# Substitutions in a minibinder against Ribonuclease M5

The target was the TOPRIM-domain 5S rRNA maturation endonuclease (Ribonuclease M5) from Aquificota.

Target sequence: MELSSLKEWLQKLKESSQKEGVYTLVEGKRDLNKLKELGVKNIYPIKGKRFYDILEDLENAHLVIILTDLDKQGEKMYKKLSFILEREGVPVEGRFREKLKEIGIKHIEDIPVRSEDVSKENNTLS

Starting binder sequence: SSPALQAFYESMLAGLLEIIDRKERELAALRAAGVDDDFIREEVERQKRKIEQRLAIARPLVELVERGEGTARDRELAEMRREARARLERLGQ

Computed backbone of the complex, before any changes:
């Protein structure tokens, strides 16, 4: 279940990340590199940026996925980013982060899946 | 619509409904605090423009459903968009 759940998580994240105007926010470079290795597109690292600059970059986004770490600081950042983006009319998708919390993963860079472990399973439908 | 496109529509529309709900409460609080009516009206117009831009992204979904071509899921999502649009139109009233 946990491995199967994480594989579905990644497949859906990759699919969503390919849509025009969809951005996935992470804290730093290590998180960015991890998700890039996993095939996620349009990744936006927030470390070292002011909230005003983040808003300017994302004010026209269609949807933002936020994947800050699941520790106290990452939760605080998630709530603040959600607040400022939603105040400007940018919808936020939080369920990807919530799924990691349910699985017990604390740090994005530590997700225990490699890209080859997520090869698509297209044979479920004819 | 594909399952991936349907998931995107659901994510965006659910997020917009949350934004509208929060904005309704925020505007009510501003009015209760005595904020000027012209300021409230301008903020409402700004928010309507921003949210309408995102609702327009789902217009192809509505057109698909109006032609009778959508799945049951597409019809559910189109209804969600209709709800969001109706609530947005009432924003600030």
């Amino acid at each position: 279940m946990e491995l199967s759940s994480l594989k579905e998580w990644l497949q859906k994240l990759k699919e969503s990340s390919q849509k025009e105007g969809v951005y996935t926010l992470v804290e730093g470079k290590r998180d960015l590199n991890k998700l890039k290795e996993l095939g996620v597109k349009n990744i936006y690292p927030i470390k070292g940026k002011r909230f005003y600059d983040i808003l300017e970059d994302l004010e026209n986004a269609h949807l933002v996925i936020i994947l800050t770490d699941l520790d106290k600081q990452g939760e605080k950042m998630y709530k603040k980013l959600s607040f400022i983006l939603e105040r400007e009319g940018v919808p936020v998708e939080g369920r990807f982060r919530e799924k990691l919390k349910e699985i017990g993963i604390k740090h994005i860079e530590d997700i225990p899946v490699r890209s080859e472990d997520v090869s698509k399973e297209n044979n479920t439908l004819s | 619509s594909s399952p991936a496109l349907q998931a995107f529509y659901e994510s965006m529309l659910a997020g917009l409904l949350e934004i509208i709900d929060r904005k309704e409460r925020e505007l009510a609080a501003l009015r209760a605090a005595g904020v000027d009516d012209d300021f409230i009206r301008e903020e409402v117009e700004r928010q309507k423009r921003k949210i309408e831009q995102r609702l327009a992204i789902a217009r192809p979904l509505v057109e698909l459903v109006e032609r009778g071509e959508g799945t049951a899921r597409d019809r559910e999502l189109a209804e969600m968009r209709r709800e969001a649009r109706a609530r947005l139109e009432r924003l600030g009233q």

All structures and all gains or losses in binding were computed, and none was checked by experiment.

## Step 1: alanine 4 to valine and arginine 54 to glycine

Changing the binder's alanine 4 to valine and arginine 54 to glycine was expected to reduce affinity greatly. Ala4 had rested against target Glu15, while Arg54 had hydrogen-bonded to the target backbone at Glu59 and Ala61 and touched Val90. No reliable complex emerged, and the two effects could not be separated. The starting sequence remained the working design.

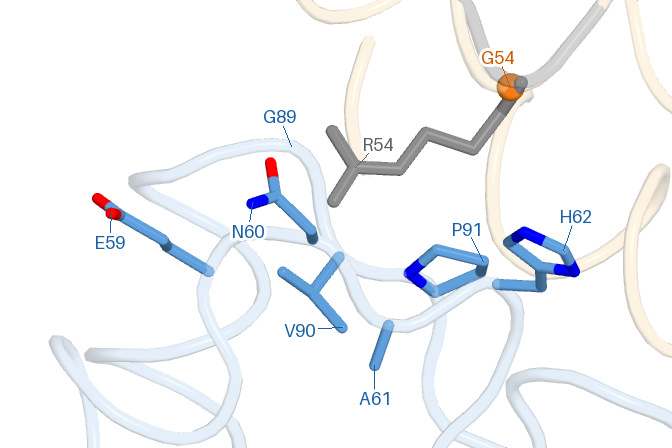
Arginine 54 (gray) to glycine (orange), overlaid on the earlier pose, with target residues including Glu59, Ala61 and Val90 in blue. Dashes in these pictures mark polar contacts in a single prediction; the text follows the consensus of the predictions, so the two can differ.

## Step 2: isoleucine 19 to valine

The predicted effect of isoleucine 19 to valine was strongly negative, and it was dropped. Ile19 had nestled against target Glu86, Gly89 and Val90. The variant could not be placed with confidence, perhaps because valine, one carbon smaller, left that patch underfilled.

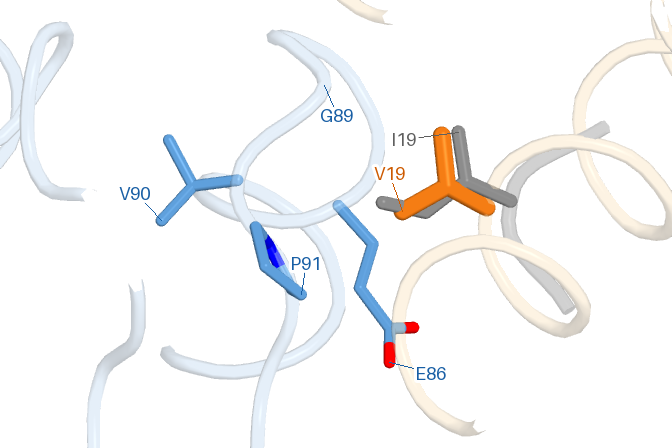
Isoleucine 19 to valine, with target Glu86, Gly89, Val90 and Pro91.

## Step 3: glutamate 10 to tryptophan and arginine 85 to lysine

With glutamate 10 to tryptophan and arginine 85 to lysine, the binder was predicted to bind better, and both entered the working design. Glu10 had formed a salt bridge with target Arg95; Trp10 lay against that residue instead, plausibly because an indole ring pairs well with arginine. Binder Ser11 lost its packing against target Glu93. Position 85, on the binder's third helix, made no lasting target contact in either form, so tryptophan was the likelier contributor, though it was never tested alone.

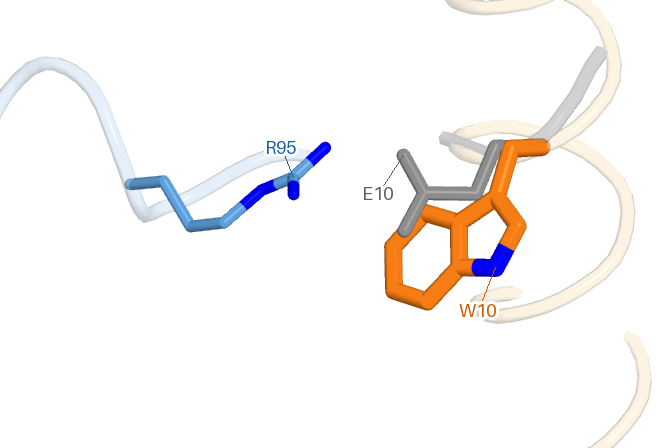
Glutamate 10 to tryptophan, with target Arg95.

## Step 4: glutamate 18 to phenylalanine

Glutamate 18 to phenylalanine was expected to enhance affinity and was carried forward. Glu18, on the binder's first helix, had held a negative charge near target Glu86, whereas the neutral ring settled against that side chain. Relief of repulsion and added packing may both have helped.

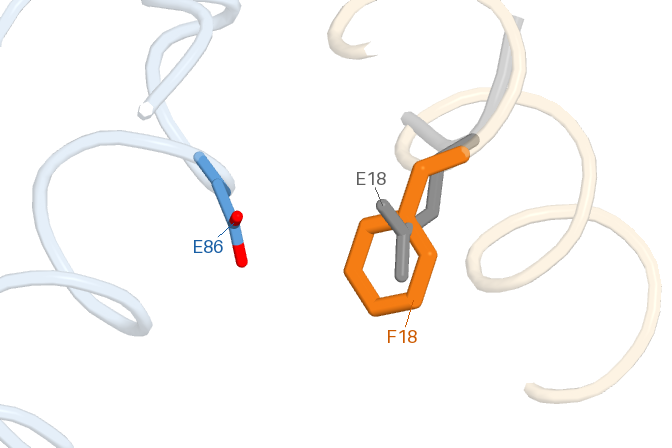
Glutamate 18 to phenylalanine, with target Glu86.

## Step 5: methionine 12 to leucine

The methionine 12 to leucine variant was predicted to bind much worse and was set aside. Both side chains only grazed target His62, Leu63 and Pro91, but binder Phe8 lost contact with target His62. Branched leucine may have disturbed this neighbour on the first helix, although the contacts hardly explained so large a loss.

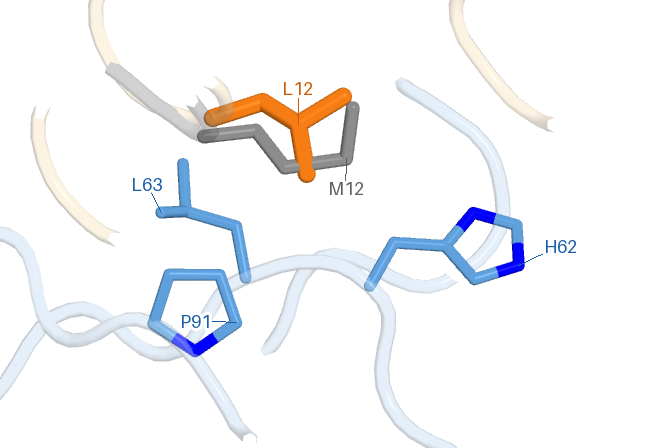
Methionine 12 to leucine, with target His62, Leu63 and Pro91.

## Step 6: arginine 54 to leucine

Arginine 54 to leucine had a large negative predicted effect, so arginine stayed. From the binder's second helix, it had donated hydrogen bonds to the backbone of target Glu59 and Ala61 while lying along Gly89 and Val90. Leucine offered no side-chain donor, a possible reason why no dependable binding mode appeared.

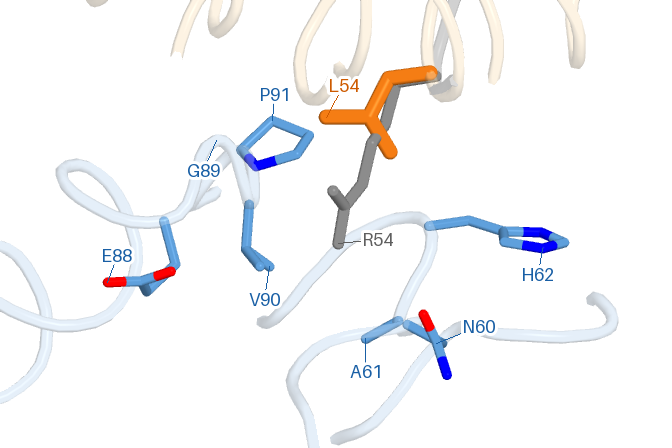
Arginine 54 to leucine, overlaid on the earlier pose, near target Ala61, Gly89 and Val90.

## Step 7: phenylalanine 8 to asparagine

A steep fall in affinity was expected from phenylalanine 8 to asparagine, which was rejected. The ring had covered target Lys19, Val22, His62 and Leu63. A small polar amide probably could not replace that broad nonpolar surface, and the variant's placement was uncertain.

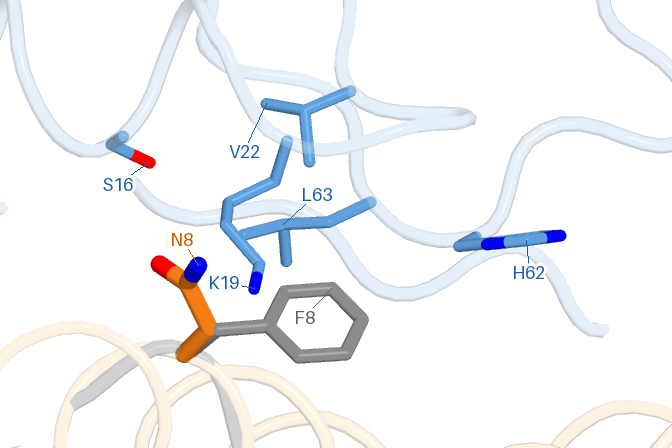
Phenylalanine 8 to asparagine, overlaid on the earlier pose, near target Lys19, Val22, His62 and Leu63.

## Step 8: serine 11 to arginine

With serine 11 to arginine, the binder was predicted to bind far worse, and serine was retained. Ser11 had touched target Leu63 and hydrogen-bonded to Glu93. No convincing complex formed, suggesting that arginine's bulk outweighed any attraction to that glutamate.

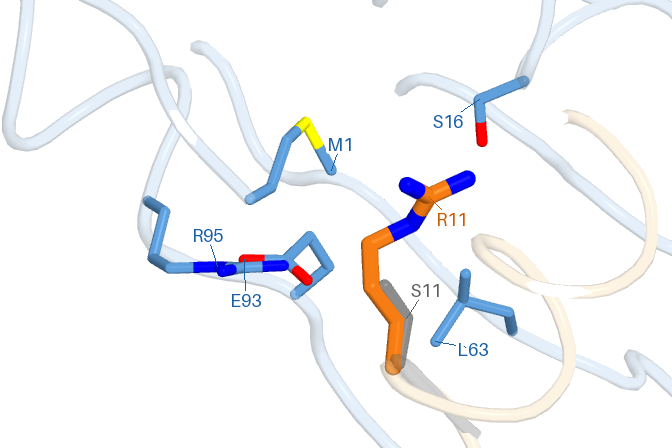
Serine 11 to arginine, overlaid on the earlier pose, near target Leu63, Glu93 and Arg95.

## Step 9: arginine 54 to lysine

Arginine 54 to lysine was expected to reduce affinity sharply and was discarded. Despite keeping the positive charge, the variant had no reliable placement. Together with the leucine result, this suggested that the target backbone at Glu59 and Ala61 needed the reach and spread of hydrogen-bond donors that arginine's guanidinium group provided.

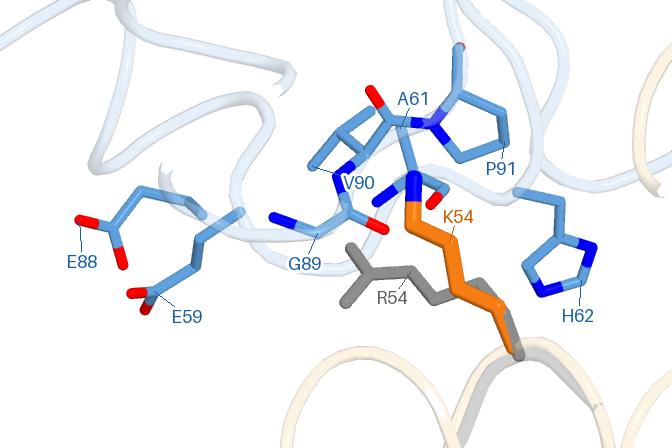
Arginine 54 to lysine, overlaid on the earlier pose, near target Glu59, Ala61 and Gly89.

## Step 10: leucine 16 to phenylalanine

For leucine 16 to phenylalanine, the predicted effect was heavily negative, leaving the working design unchanged. Leu16 had leaned on the ring of target Pro91. The larger, stiffer side chain may not have fitted there, though the modelled complex was too uncertain to tell.

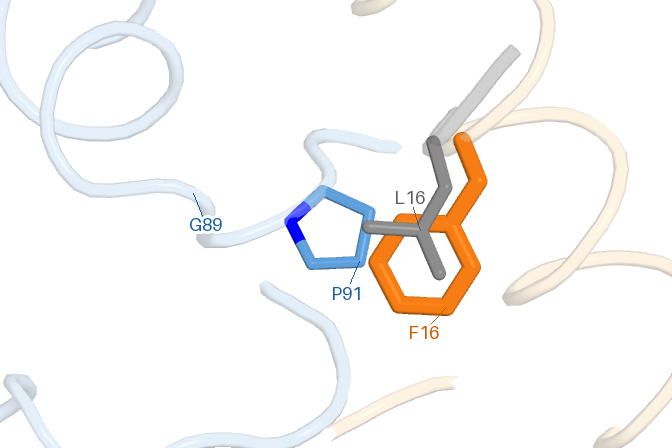
Leucine 16 to phenylalanine, with target Gly89 and Pro91.

## Step 11: arginine 46 to asparagine

The arginine 46 to asparagine variant was predicted to bind much worse and was not kept. Arg46, on the binder's second helix, had formed a salt bridge with target Glu88. Short, neutral asparagine presumably could not replace that pairing, and no trustworthy pose was found.

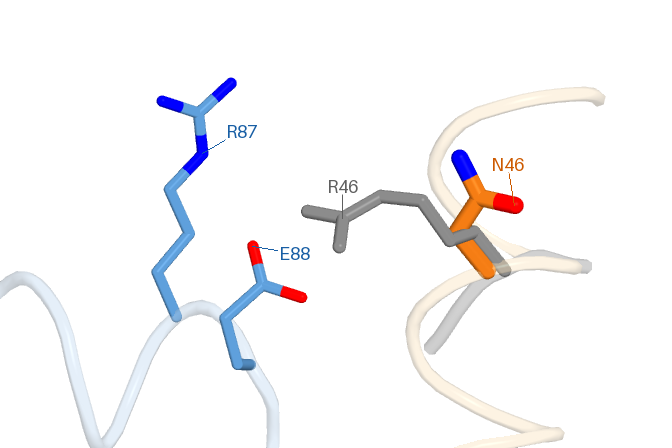
Arginine 46 to asparagine, overlaid on the earlier pose, near target Arg87 and Glu88.

## Step 12: isoleucine 19 to phenylalanine and glutamine 47 to tyrosine

Together, isoleucine 19 to phenylalanine and glutamine 47 to tyrosine were expected to reduce affinity severely, and neither was adopted. Ile19 had fitted against target Glu86, Gly89 and Val90, and Gln47 had hydrogen-bonded to the backbone of target Arg87. The variant lacked a well-defined pose. Crowding at position 19 was plausible, but neither substitution was tested separately.

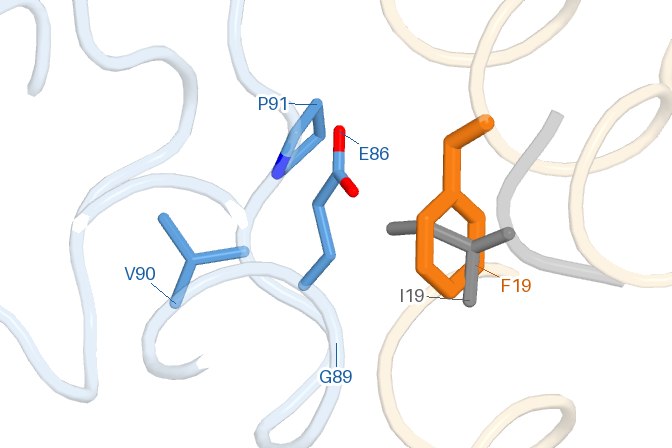
Isoleucine 19 to phenylalanine, with target Glu86, Gly89, Val90 and Pro91.

## Step 13: isoleucine 57 to threonine

Isoleucine 57 to threonine had a strongly negative predicted effect and was dropped. Ile57, on the binder's second helix, had sat against target His62. Smaller and more polar, threonine probably covered that ring poorly, and the binder's position became uncertain.

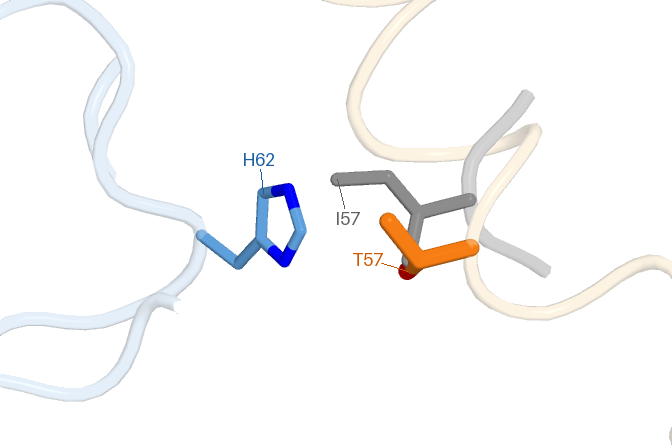
Isoleucine 57 to threonine, with target His62.

## Step 14: serine 11 to histidine

After serine 11 to histidine, the binder was predicted to bind far worse, so serine again stayed. Histidine preserved the contact with target Leu63 and the hydrogen bond to Glu93, and added packing against Glu93. Binder Arg46 also gained a hydrogen bond to the backbone of target Arg87. These contacts did not explain the loss, although both larger residues tried here fared badly.

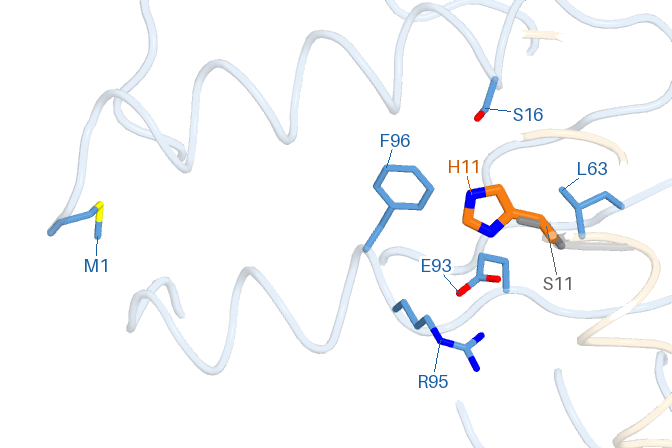
Serine 11 to histidine, near target Leu63, Glu93 and Arg95.

## Step 15: methionine 12 to glycine and isoleucine 57 to tyrosine

Combining methionine 12 to glycine with isoleucine 57 to tyrosine was expected to reduce affinity greatly, and both were discarded. Met12 had brushed target His62, Leu63 and Pro91, and Ile57 had also met that histidine. No credible complex resulted. Glycine may have destabilized the binder's first helix, or tyrosine may have crowded target His62.

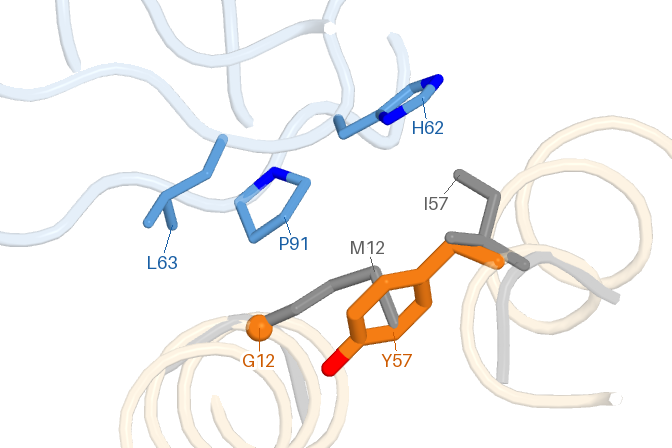
Methionine 12 to glycine and isoleucine 57 to tyrosine, overlaid on the earlier pose, near target His62, Leu63 and Pro91.

## Step 16: glutamine 47 to phenylalanine

The predicted effect of glutamine 47 to phenylalanine was positive, and it joined the working design. The hydrogen bond to the backbone of target Arg87 disappeared, and Phe47 made no persistent target contact. However, binder Ile51 now met target Gly89, so the benefit may have come indirectly, through the seating of the second helix.

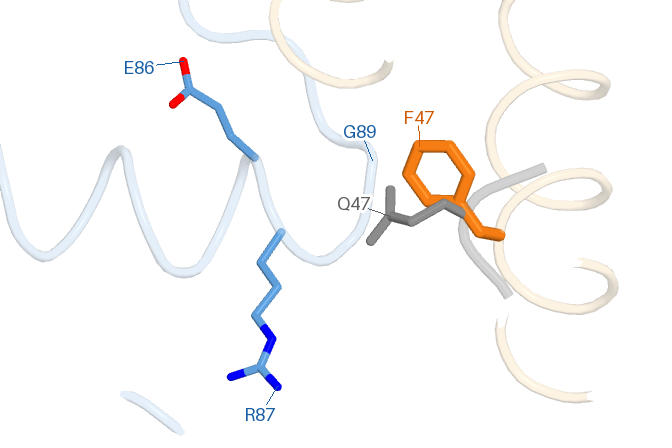
Glutamine 47 to phenylalanine, with target Glu86, Arg87 and Gly89.

## The resulting design and the target's preferences

Best binder sequence: SSPALQAFYWSMLAGLLFIIDRKERELAALRAAGVDDDFIREEVERFKRKIEQRLAIARPLVELVERGEGTARDRELAEMRREAKARLERLGQ

This design carried Trp10, Phe18, Phe47 and Lys85. It was predicted to bind far better than the starting binder, with a confidently modelled interface.

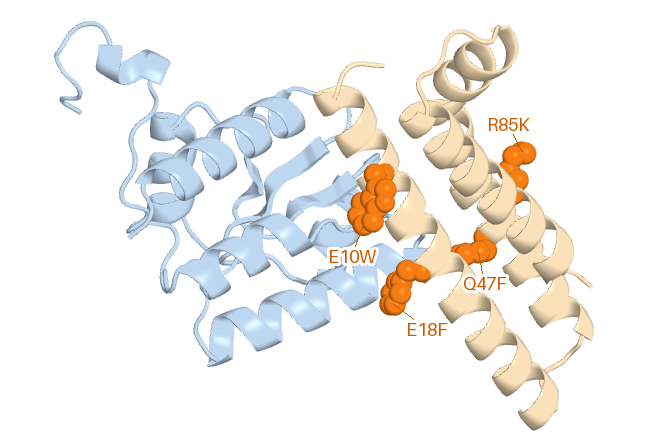
The final complex, with the target pale blue, the binder pale orange and the substituted side chains as orange spheres.

The predictions favored closely fitted hydrophobic side chains on the binder's first two helices: Phe8 across target Lys19, Val22, His62 and Leu63; Leu16 on target Pro91; Ile19 around target Gly89 and Val90; and Ile57 on target His62. They also favored Arg54 for hydrogen bonds to the target backbone, small Ser11 beside target Glu93, and Arg46 opposite target Glu88. Binder Arg22 and Lys50 formed salt bridges with target Glu86 and Glu88, respectively, but were never varied.

Predicted gains came with aromatic residues at binder positions 18, 47 and, alongside Lys85, 10. The predictions argued against a negative charge facing target Glu86, bulk at binder positions 11 and 16, and smaller polar residues at 8, 46 and 57. Even conservative replacements of binder Met12, Ile19 and Arg54 were strongly disfavored.